# Fitting a nanobody to a DUF3509 protein

The target is a protein containing DUF3509, a domain of unknown function. The binding site combines helical surfaces with neighbouring loops, and offers both polar and aromatic side chains. The binder is a 119-residue nanobody with three variable loops, CDR1, CDR2 and CDR3, numbered sequentially rather than by an antibody scheme.

Target sequence: MQHIIQVDNTLWALISRLQGKELQTPSRSARFRITTVDANRVVIETGSEDSQLALTRAAFQQTLDYLAGNNHFGQAQAVEISSNHTYEKAGPLCQAARYRAEGKPGRTNITYILPILEQCQAVGIRSTTPNSTWLLP

Starting nanobody: QVQLVESGGGLVQAGGSLRLSCAASGSTYTLFFAGWYRQAPGKQRELVATIFSSGGTYYADSVKGRFTISRDNAKNTVYLQMNSLKPEDTAVYYCRHVYFSRRGLLDYWGQGTQVTVSS

Folding the sequences together gives this model.
Amino acid sequence: MQHIIQVDNTLWALISRLQGKELQTPSRSARFRITTVDANRVVIETGSEDSQLALTRAAFQQTLDYLAGNNHFGQAQAVEISSNHTYEKAGPLCQAARYRAEGKPGRTNITYILPILEQCQAVGIRSTTPNSTWLLP
Amino acid sequence: QVQLVESGGGLVQAGGSLRLSCAASGSTYTLFFAGWYRQAPGKQRELVATIFSSGGTYYADSVKGRFTISRDNAKNTVYLQMNSLKPEDTAVYYCRHVYFSRRGLLDYWGQGTQVTVSS
Repeated sequence: MQHIIQVDNTLWALISRLQGKELQTPSRSARFRITTVDANRVVIETGSEDSQLALTRAAFQQTLDYLAGNNHFGQAQAVEISSNHTYEKAGPLCQAARYRAEGKPGRTNITYILPILEQCQAVGIRSTTPNSTWLLP
Repeated sequence: QVQLVESGGGLVQAGGSLRLSCAASGSTYTLFFAGWYRQAPGKQRELVATIFSSGGTYYADSVKGRFTISRDNAKNTVYLQMNSLKPEDTAVYYCRHVYFSRRGLLDYWGQGTQVTVSS
């Protein structure tokens, strides 16, 4: 079985089926809801404050590019998620997922991208500390 | 250590074409994206075009339809095809490669190549 490393129309259709669903963050300590999915992004709501965040199709691809490019295939090759609001303090996976070639990096998004990819069977997540992730076979 | 070598710059008349090349050597890392930037005298460096490892591209509005970025993965080379050149395209053009590593994103720049478009 080939790894899922491209955000093609097949993967995006699987992601689109999640519209309306509630998922948990990697630690399973918080929930978020997928409100809309269009051709270019997933919009989620986080927490009780009605906070919204758009997860671009590019951010999903950048996440997979990081994992594949650094050989994080299988659980033995997991990488720590190491998310941080402050870009310079974040781990490299978090940095790659929000990187922009033009302008400043985006908001922290990896903690929401990974559970979505998990539902699509693209990645595995270790929910115990330290939270980590890998590409599924 | 990664080294980026630009080539293909020079003097060209308006309406003409040039093809810039950026060859990478010494890298054992996987490319995240590559891009071309330019800086005219007295101006800040600006993004011209990018290509991501996934194949996605971006172009500045001032060059859309005239410039095309492409890459040859086997040669570790990124190209910028510049058509219908205008005097305002005159600048030093820099290539940029960003690579994945387990320690973070690694960012490299070339030394630049001059493009001069005469009217």

All structures and binding effects here come from computer prediction, not laboratory measurement. Each trial alters the current lead, the best design so far, and is compared with it. Substitutions are always in the binder.

## 1. Ser53Gly

Q: Does Ser53Gly make the nanobody bind the target better?

A: No, predicted binding stays about the same. Ser53 in CDR2 hydrogen-bonds to target Asp65, while glycine makes no lasting contact, and binder Ser54 also leaves target Gln61. These contacts appear dispensable. The starting design remains the current lead.

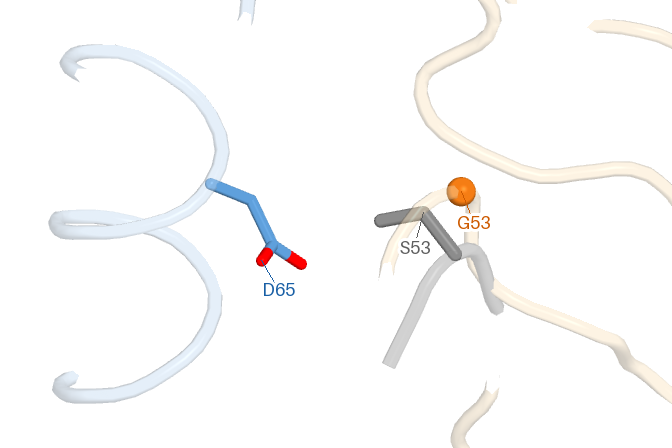
Ser53Gly beside target Asp65, with the old side chain in gray, the new in orange and target residues in blue. In every panel, a dashed line is a polar contact in that particular model; some don't hold up in repeat predictions, and the text doesn't count them.

## 2. Phe100His

Q: Does Phe100His improve or worsen binding?

A: It worsens predicted binding sharply. Phe100 in CDR3 rests against target Asp65 and Tyr66, but the histidine variant cannot be placed reliably on the target. A smaller, more polar ring may suit this helical surface poorly. Phenylalanine stays.

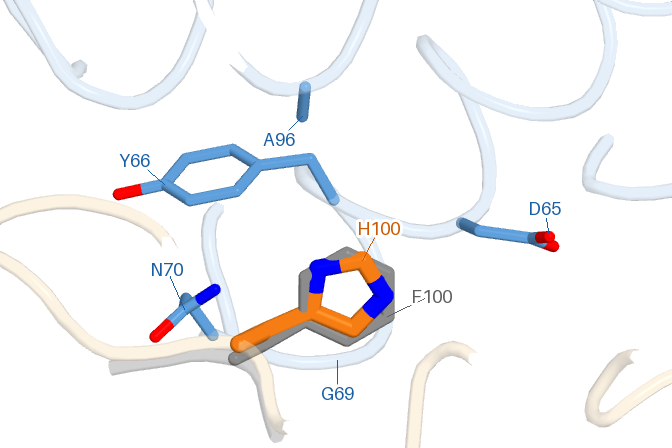
Phe100His, overlaid on the earlier design's pose, near target Asp65, Tyr66 and Asn70.

## 3. Phe100Met

Q: Does Phe100Met improve binding to the target?

A: Yes, in the prediction. Methionine keeps the contacts with target Asp65 and Tyr66 and adds Gly69. Nearby, binder Val98, Arg102 and Leu105 gain contacts with target Tyr99, His72 and Gln95, respectively. A flexible, nonpolar chain probably settles here more easily than either ring. This variant becomes the current lead.

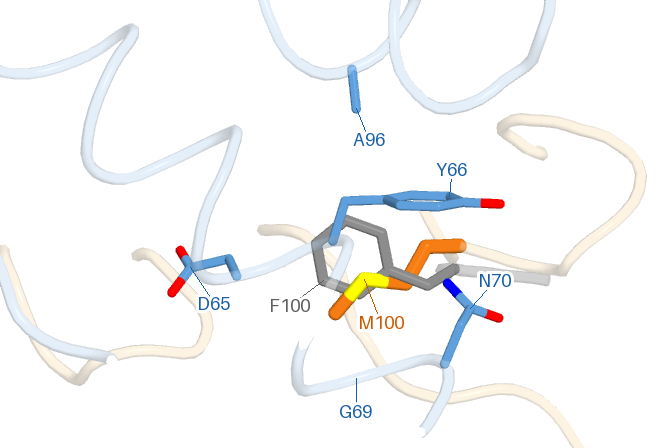
Phe100Met beside target Asp65, Tyr66 and Gly69.

## 4. Arg102Glu

Q: Is the Arg102Glu variant likely to gain or lose affinity?

A: It is predicted to gain affinity. Arg102 in CDR3 hydrogen-bonds with target Asn70 and lies against Asn70 and His72, whereas glutamate only grazes target Pro92. The charge reverses and contacts disappear, so the contacts do not explain the gain. Glu102 is carried forward.

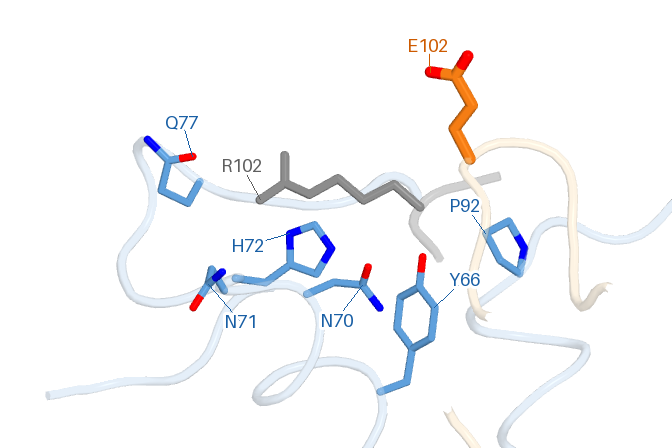
Arg102Glu near target Asn70, His72 and Pro92.

## 5. Phe32Leu

Q: Does Phe32Leu make the complex less stable?

A: Yes, the modelled association becomes much less stable. Phe32 in CDR1 spans target Gln62, Asp65, Ala96 and Tyr99, and leucine retains only Ala96. Binder Ser54 gains a hydrogen bond to target Gln61, but binder Met100 loses touch with Asn70. In this design, the smaller side chain apparently leaves the space underfilled. The current lead keeps Phe32.

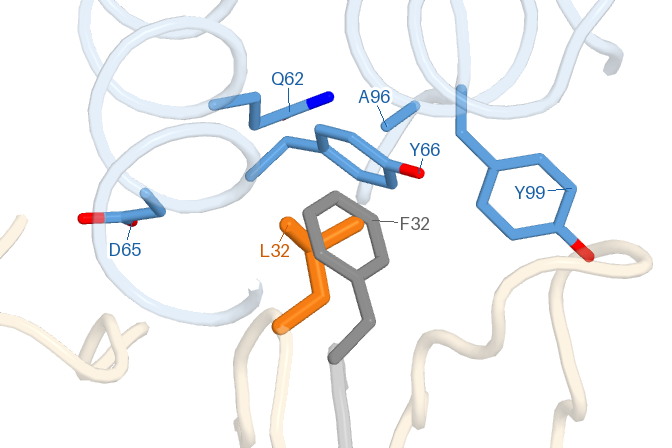
Phe32Leu among target Gln62, Asp65, Ala96 and Tyr99.

## 6. Thr57Ile, Ser101Thr and Glu102Arg

Q: Do Thr57Ile, Ser101Thr and Glu102Arg together make the nanobody bind better?

A: Yes, predicted binding goes up. Position 57 in CDR2 has no persistent target contact before or after. In CDR3, Ser101 only brushes target Tyr66 and Pro92, while Thr101 hydrogen-bonds to Tyr66 through its own backbone. The restored Arg102 regains its hydrogen bonds with target Asn70 and its packing against Asn70 and His72.

No single substitution can take the credit, especially as removing arginine helped earlier. All three enter the current lead.

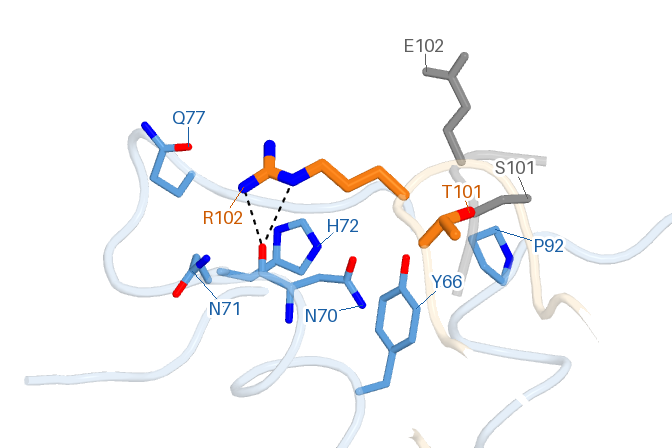
Ser101Thr and Glu102Arg near target Tyr66, Asn70 and His72.

## 7. Arg102Tyr

Q: Is Arg102Tyr better or worse for binding?

A: Worse, according to the prediction. Tyrosine gives up arginine's hold on target Asn70 and His72 and merely skims Tyr66 and Pro92. Glutamate shed the same contacts yet fared well, so their loss is an incomplete explanation; charge or the surrounding loop may also matter. Arg102 stays.

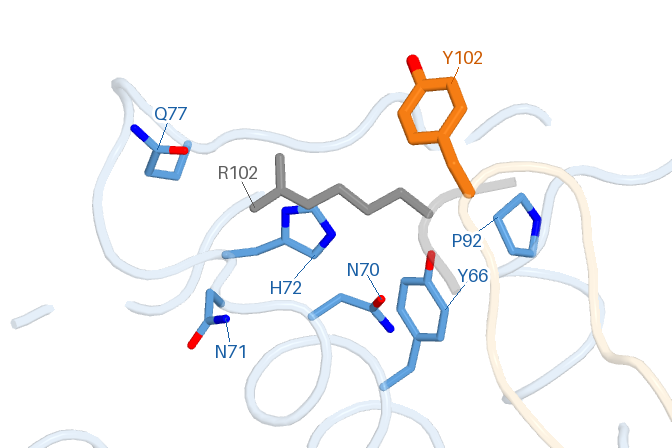
Arg102Tyr near target Tyr66, Asn70, His72 and Pro92.

## 8. Phe32Leu

Q: Does Phe32Leu improve binding in the current lead?

A: Yes, predicted binding improves. This time leucine keeps all of phenylalanine's target partners: Gln62, Ala96 and Tyr99. Binder Phe33, Tyr37 and Leu47 lose contacts with target Ala101, but binder Thr50 now hydrogen-bonds to its backbone. Phe33 reaches target Gly103, and binder Phe52 meets target Arg100.

The designs entering trials 5 and 8 differ only at positions 57, 101 and 102, so those changes presumably allow a fit that suits leucine. Leu32 is carried forward.

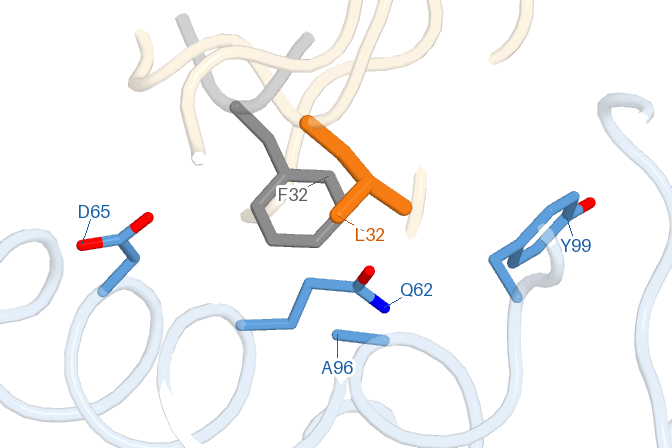
Phe32Leu against target Gln62, Ala96 and Tyr99.

## 9. Thr50Glu

Q: Should we expect Thr50Glu to gain or lose affinity?

A: Expect a large loss. The hydrogen bond from this CDR2 position moves from the backbone of target Ala101 to that of Glu102. Binder Ser54 gains a bond to target Gln62, but binder Phe33 and Arg96 lose Gly103, and Phe52 loses Gln62. A longer, negative side chain may crowd this loop or be repelled by target Glu102. Thr50 stays.

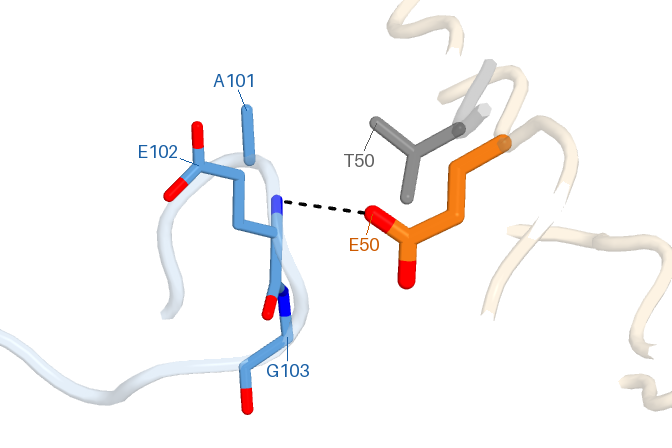
Thr50Glu beside target Ala101, Glu102 and Gly103.

## 10. Phe52Leu

Q: Does Phe52Leu destabilize the association?

A: No, computed stability is about the same. Leucine at this CDR2 position loses target Gln62 but still covers Tyr99, Arg100 and Ala101, suggesting that a ring is optional. Small gains for binder Phe33 and Ser54 may offset losses elsewhere, including binder Arg96's bond to target Gly103. The current lead keeps Phe52.

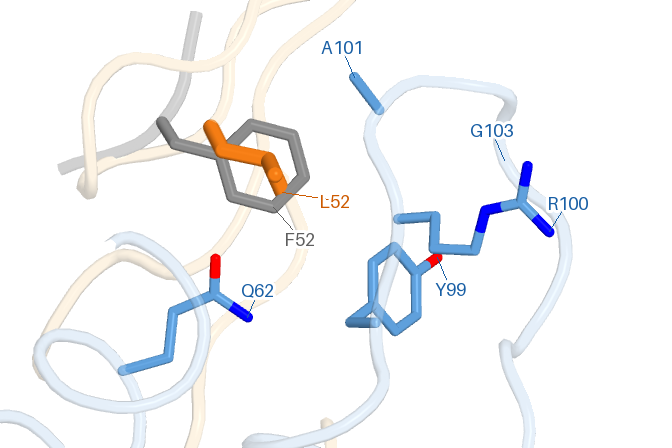
Phe52Leu near target Gln62, Tyr99, Arg100 and Ala101.

## 11. Leu105Ile

Q: Does Leu105Ile make the nanobody bind better?

A: No, it is predicted to bind far worse. Both isomers at this CDR3 position touch target Gln95, Ala96 and Tyr99, so the direct contacts do not explain the drop. Isoleucine branches closer to the backbone, which may shift the fit: binder Phe33 moves from target Gly103 to Ala101, Thr50 loses its bond to Ala101, and Phe52 leaves Arg100. Leu105 stays.

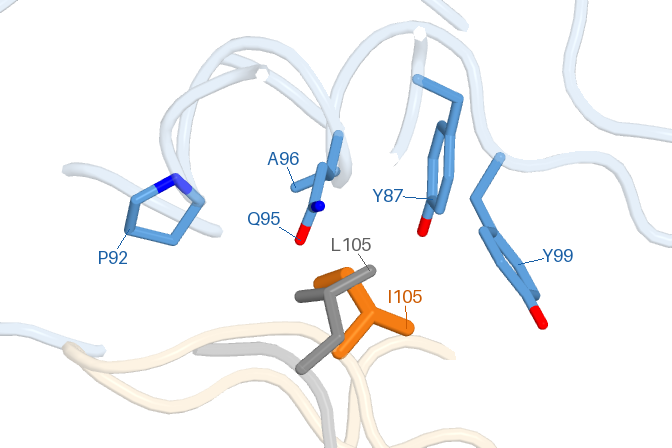
Leu105Ile against target Gln95, Ala96 and Tyr99.

## 12. Leu32Tyr, Met100Thr and Leu105Trp

Q: Do Leu32Tyr, Met100Thr and Leu105Trp together improve or worsen binding?

A: They greatly worsen predicted binding, leaving no trustworthy arrangement of the complex. Binder Leu32 and Leu105 share target Ala96 and Tyr99, where two bulky rings could collide. Threonine may also be too short to replace methionine against target Asp65 and Tyr66. The effects cannot be separated, and none of the three is kept.

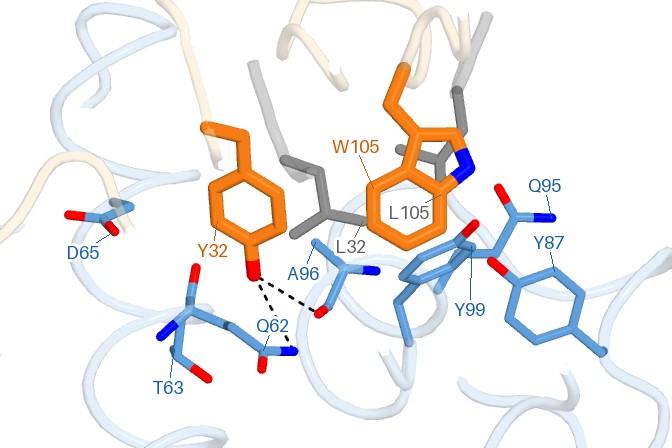
Leu32Tyr and Leu105Trp near target Gln62, Gln95, Ala96 and Tyr99.

## 13. Arg96Leu

Q: Does Arg96Leu improve binding?

A: No, it makes predicted binding much worse. Arg96 in CDR3 hydrogen-bonds to the backbone of target Gly103, while leucine finds no steady partner. Binder Phe33 also loses Gly103, and binder Met100 and Arg102 lose bonds to target Asn70 and Asn71, respectively. Since trial 10 tolerated losing the Gly103 bond, arginine probably supports the wider fit too. It stays.

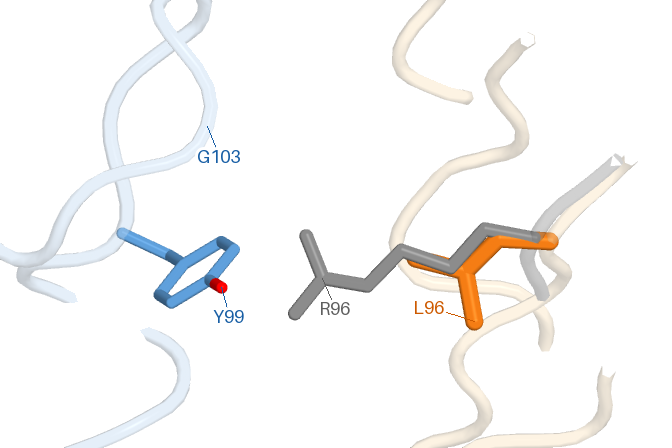
Arg96Leu near target Tyr99 and Gly103.

## 14. Thr101Arg

Q: Is the Thr101Arg variant likely to gain or lose affinity?

A: It is predicted to lose a great deal. Threonine's backbone bond to target Tyr66 gives way to glancing contacts with Tyr66, Asn70 and Pro92. Binder Tyr37 and Ser53 gain hydrogen bonds, but Thr50 loses its bond to target Ala101. A long, charged side chain may keep CDR3 from sitting close to the helix. Thr101 stays.

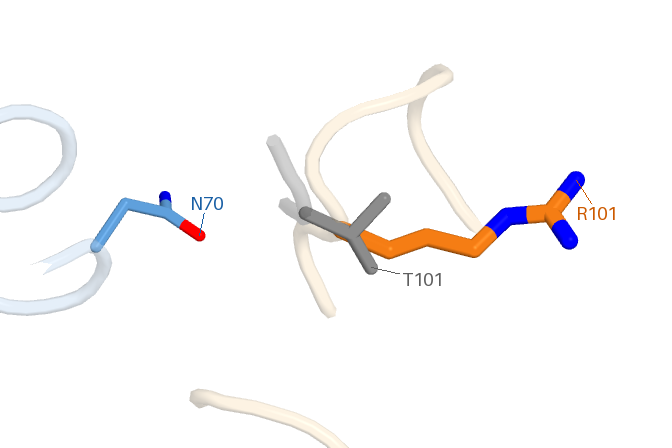
Thr101Arg beside target Asn70.

## 15. Tyr58Glu

Q: Does Tyr58Glu make the association less stable?

A: Yes, predicted stability falls. Tyr58 in CDR2 lies against target Ala101 and Glu102, while glutamate makes no stable contact, and binder Thr50 again loses its bond. Replacing a broad ring with a negative charge near target Glu102 plausibly costs packing and adds repulsion. Tyr58 stays.

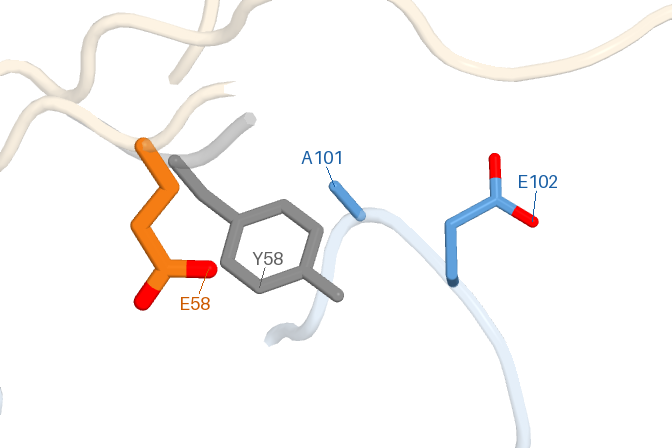
Tyr58Glu beside target Ala101 and Glu102.

## 16. Arg96Lys

Q: Does Arg96Lys make the nanobody bind better?

A: No, it is predicted to bind worse. Lysine loses the bond to target Gly103 and only brushes Tyr99, while binder Thr50 releases target Ala101. The penalty is milder than with leucine, suggesting that positive charge helps but cannot replace arginine's reach and multiple hydrogen-bond donors. Arg96 stays.

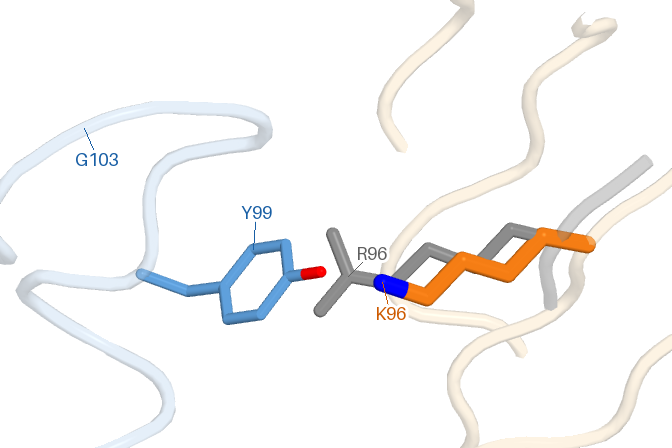
Arg96Lys near target Tyr99 and Gly103.

## The resulting design

The best design comes from trial 8 and carries Phe32Leu, Thr57Ile, Phe100Met and Ser101Thr, with position 102 back to arginine. It is predicted to bind far better than the starting nanobody, with a confidently modelled interface.

Final nanobody: QVQLVESGGGLVQAGGSLRLSCAASGSTYTLLFAGWYRQAPGKQRELVATIFSSGGIYYADSVKGRFTISRDNAKNTVYLQMNSLKPEDTAVYYCRHVYMTRRGLLDYWGQGTQVTVSS

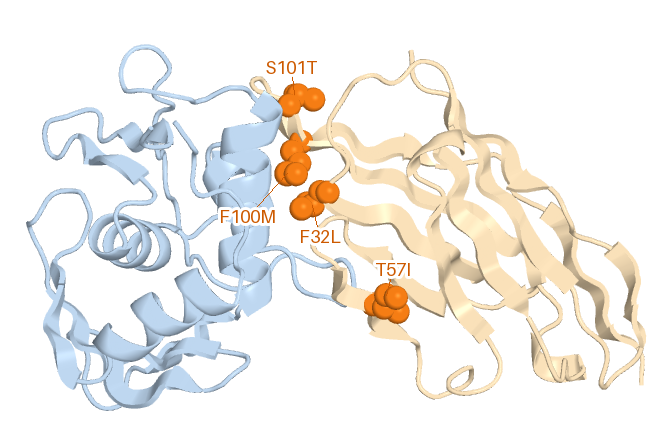
The final complex, with the target in pale blue, the binder in pale orange and side chains that differ from the start as orange spheres.

## What this target wants

On the helical surface, the predictions favor closely fitted nonpolar side chains: binder Met100 against target Asp65 and Tyr66, and Leu32 and Leu105 against target Ala96 and Tyr99. Leu32 is favored only alongside Ile57, Thr101 and Arg102, among the combinations tried. Compact Thr101 bonds to target Tyr66 through its backbone, while Arg102 reaches target Asn70, Asn71, His72 and Gln77, though its value seems to depend on context.

Along target Tyr99 to Gly103, they favor binder Thr50 and Arg96 bonding to the backbone, surrounded by packing from Phe33, Tyr58 and either phenylalanine or leucine at 52.

In the binder, the predictions argue against glutamate at 50 or 58, leucine or lysine at 96, histidine at 100, arginine at 101, tyrosine at 102 and isoleucine at 105.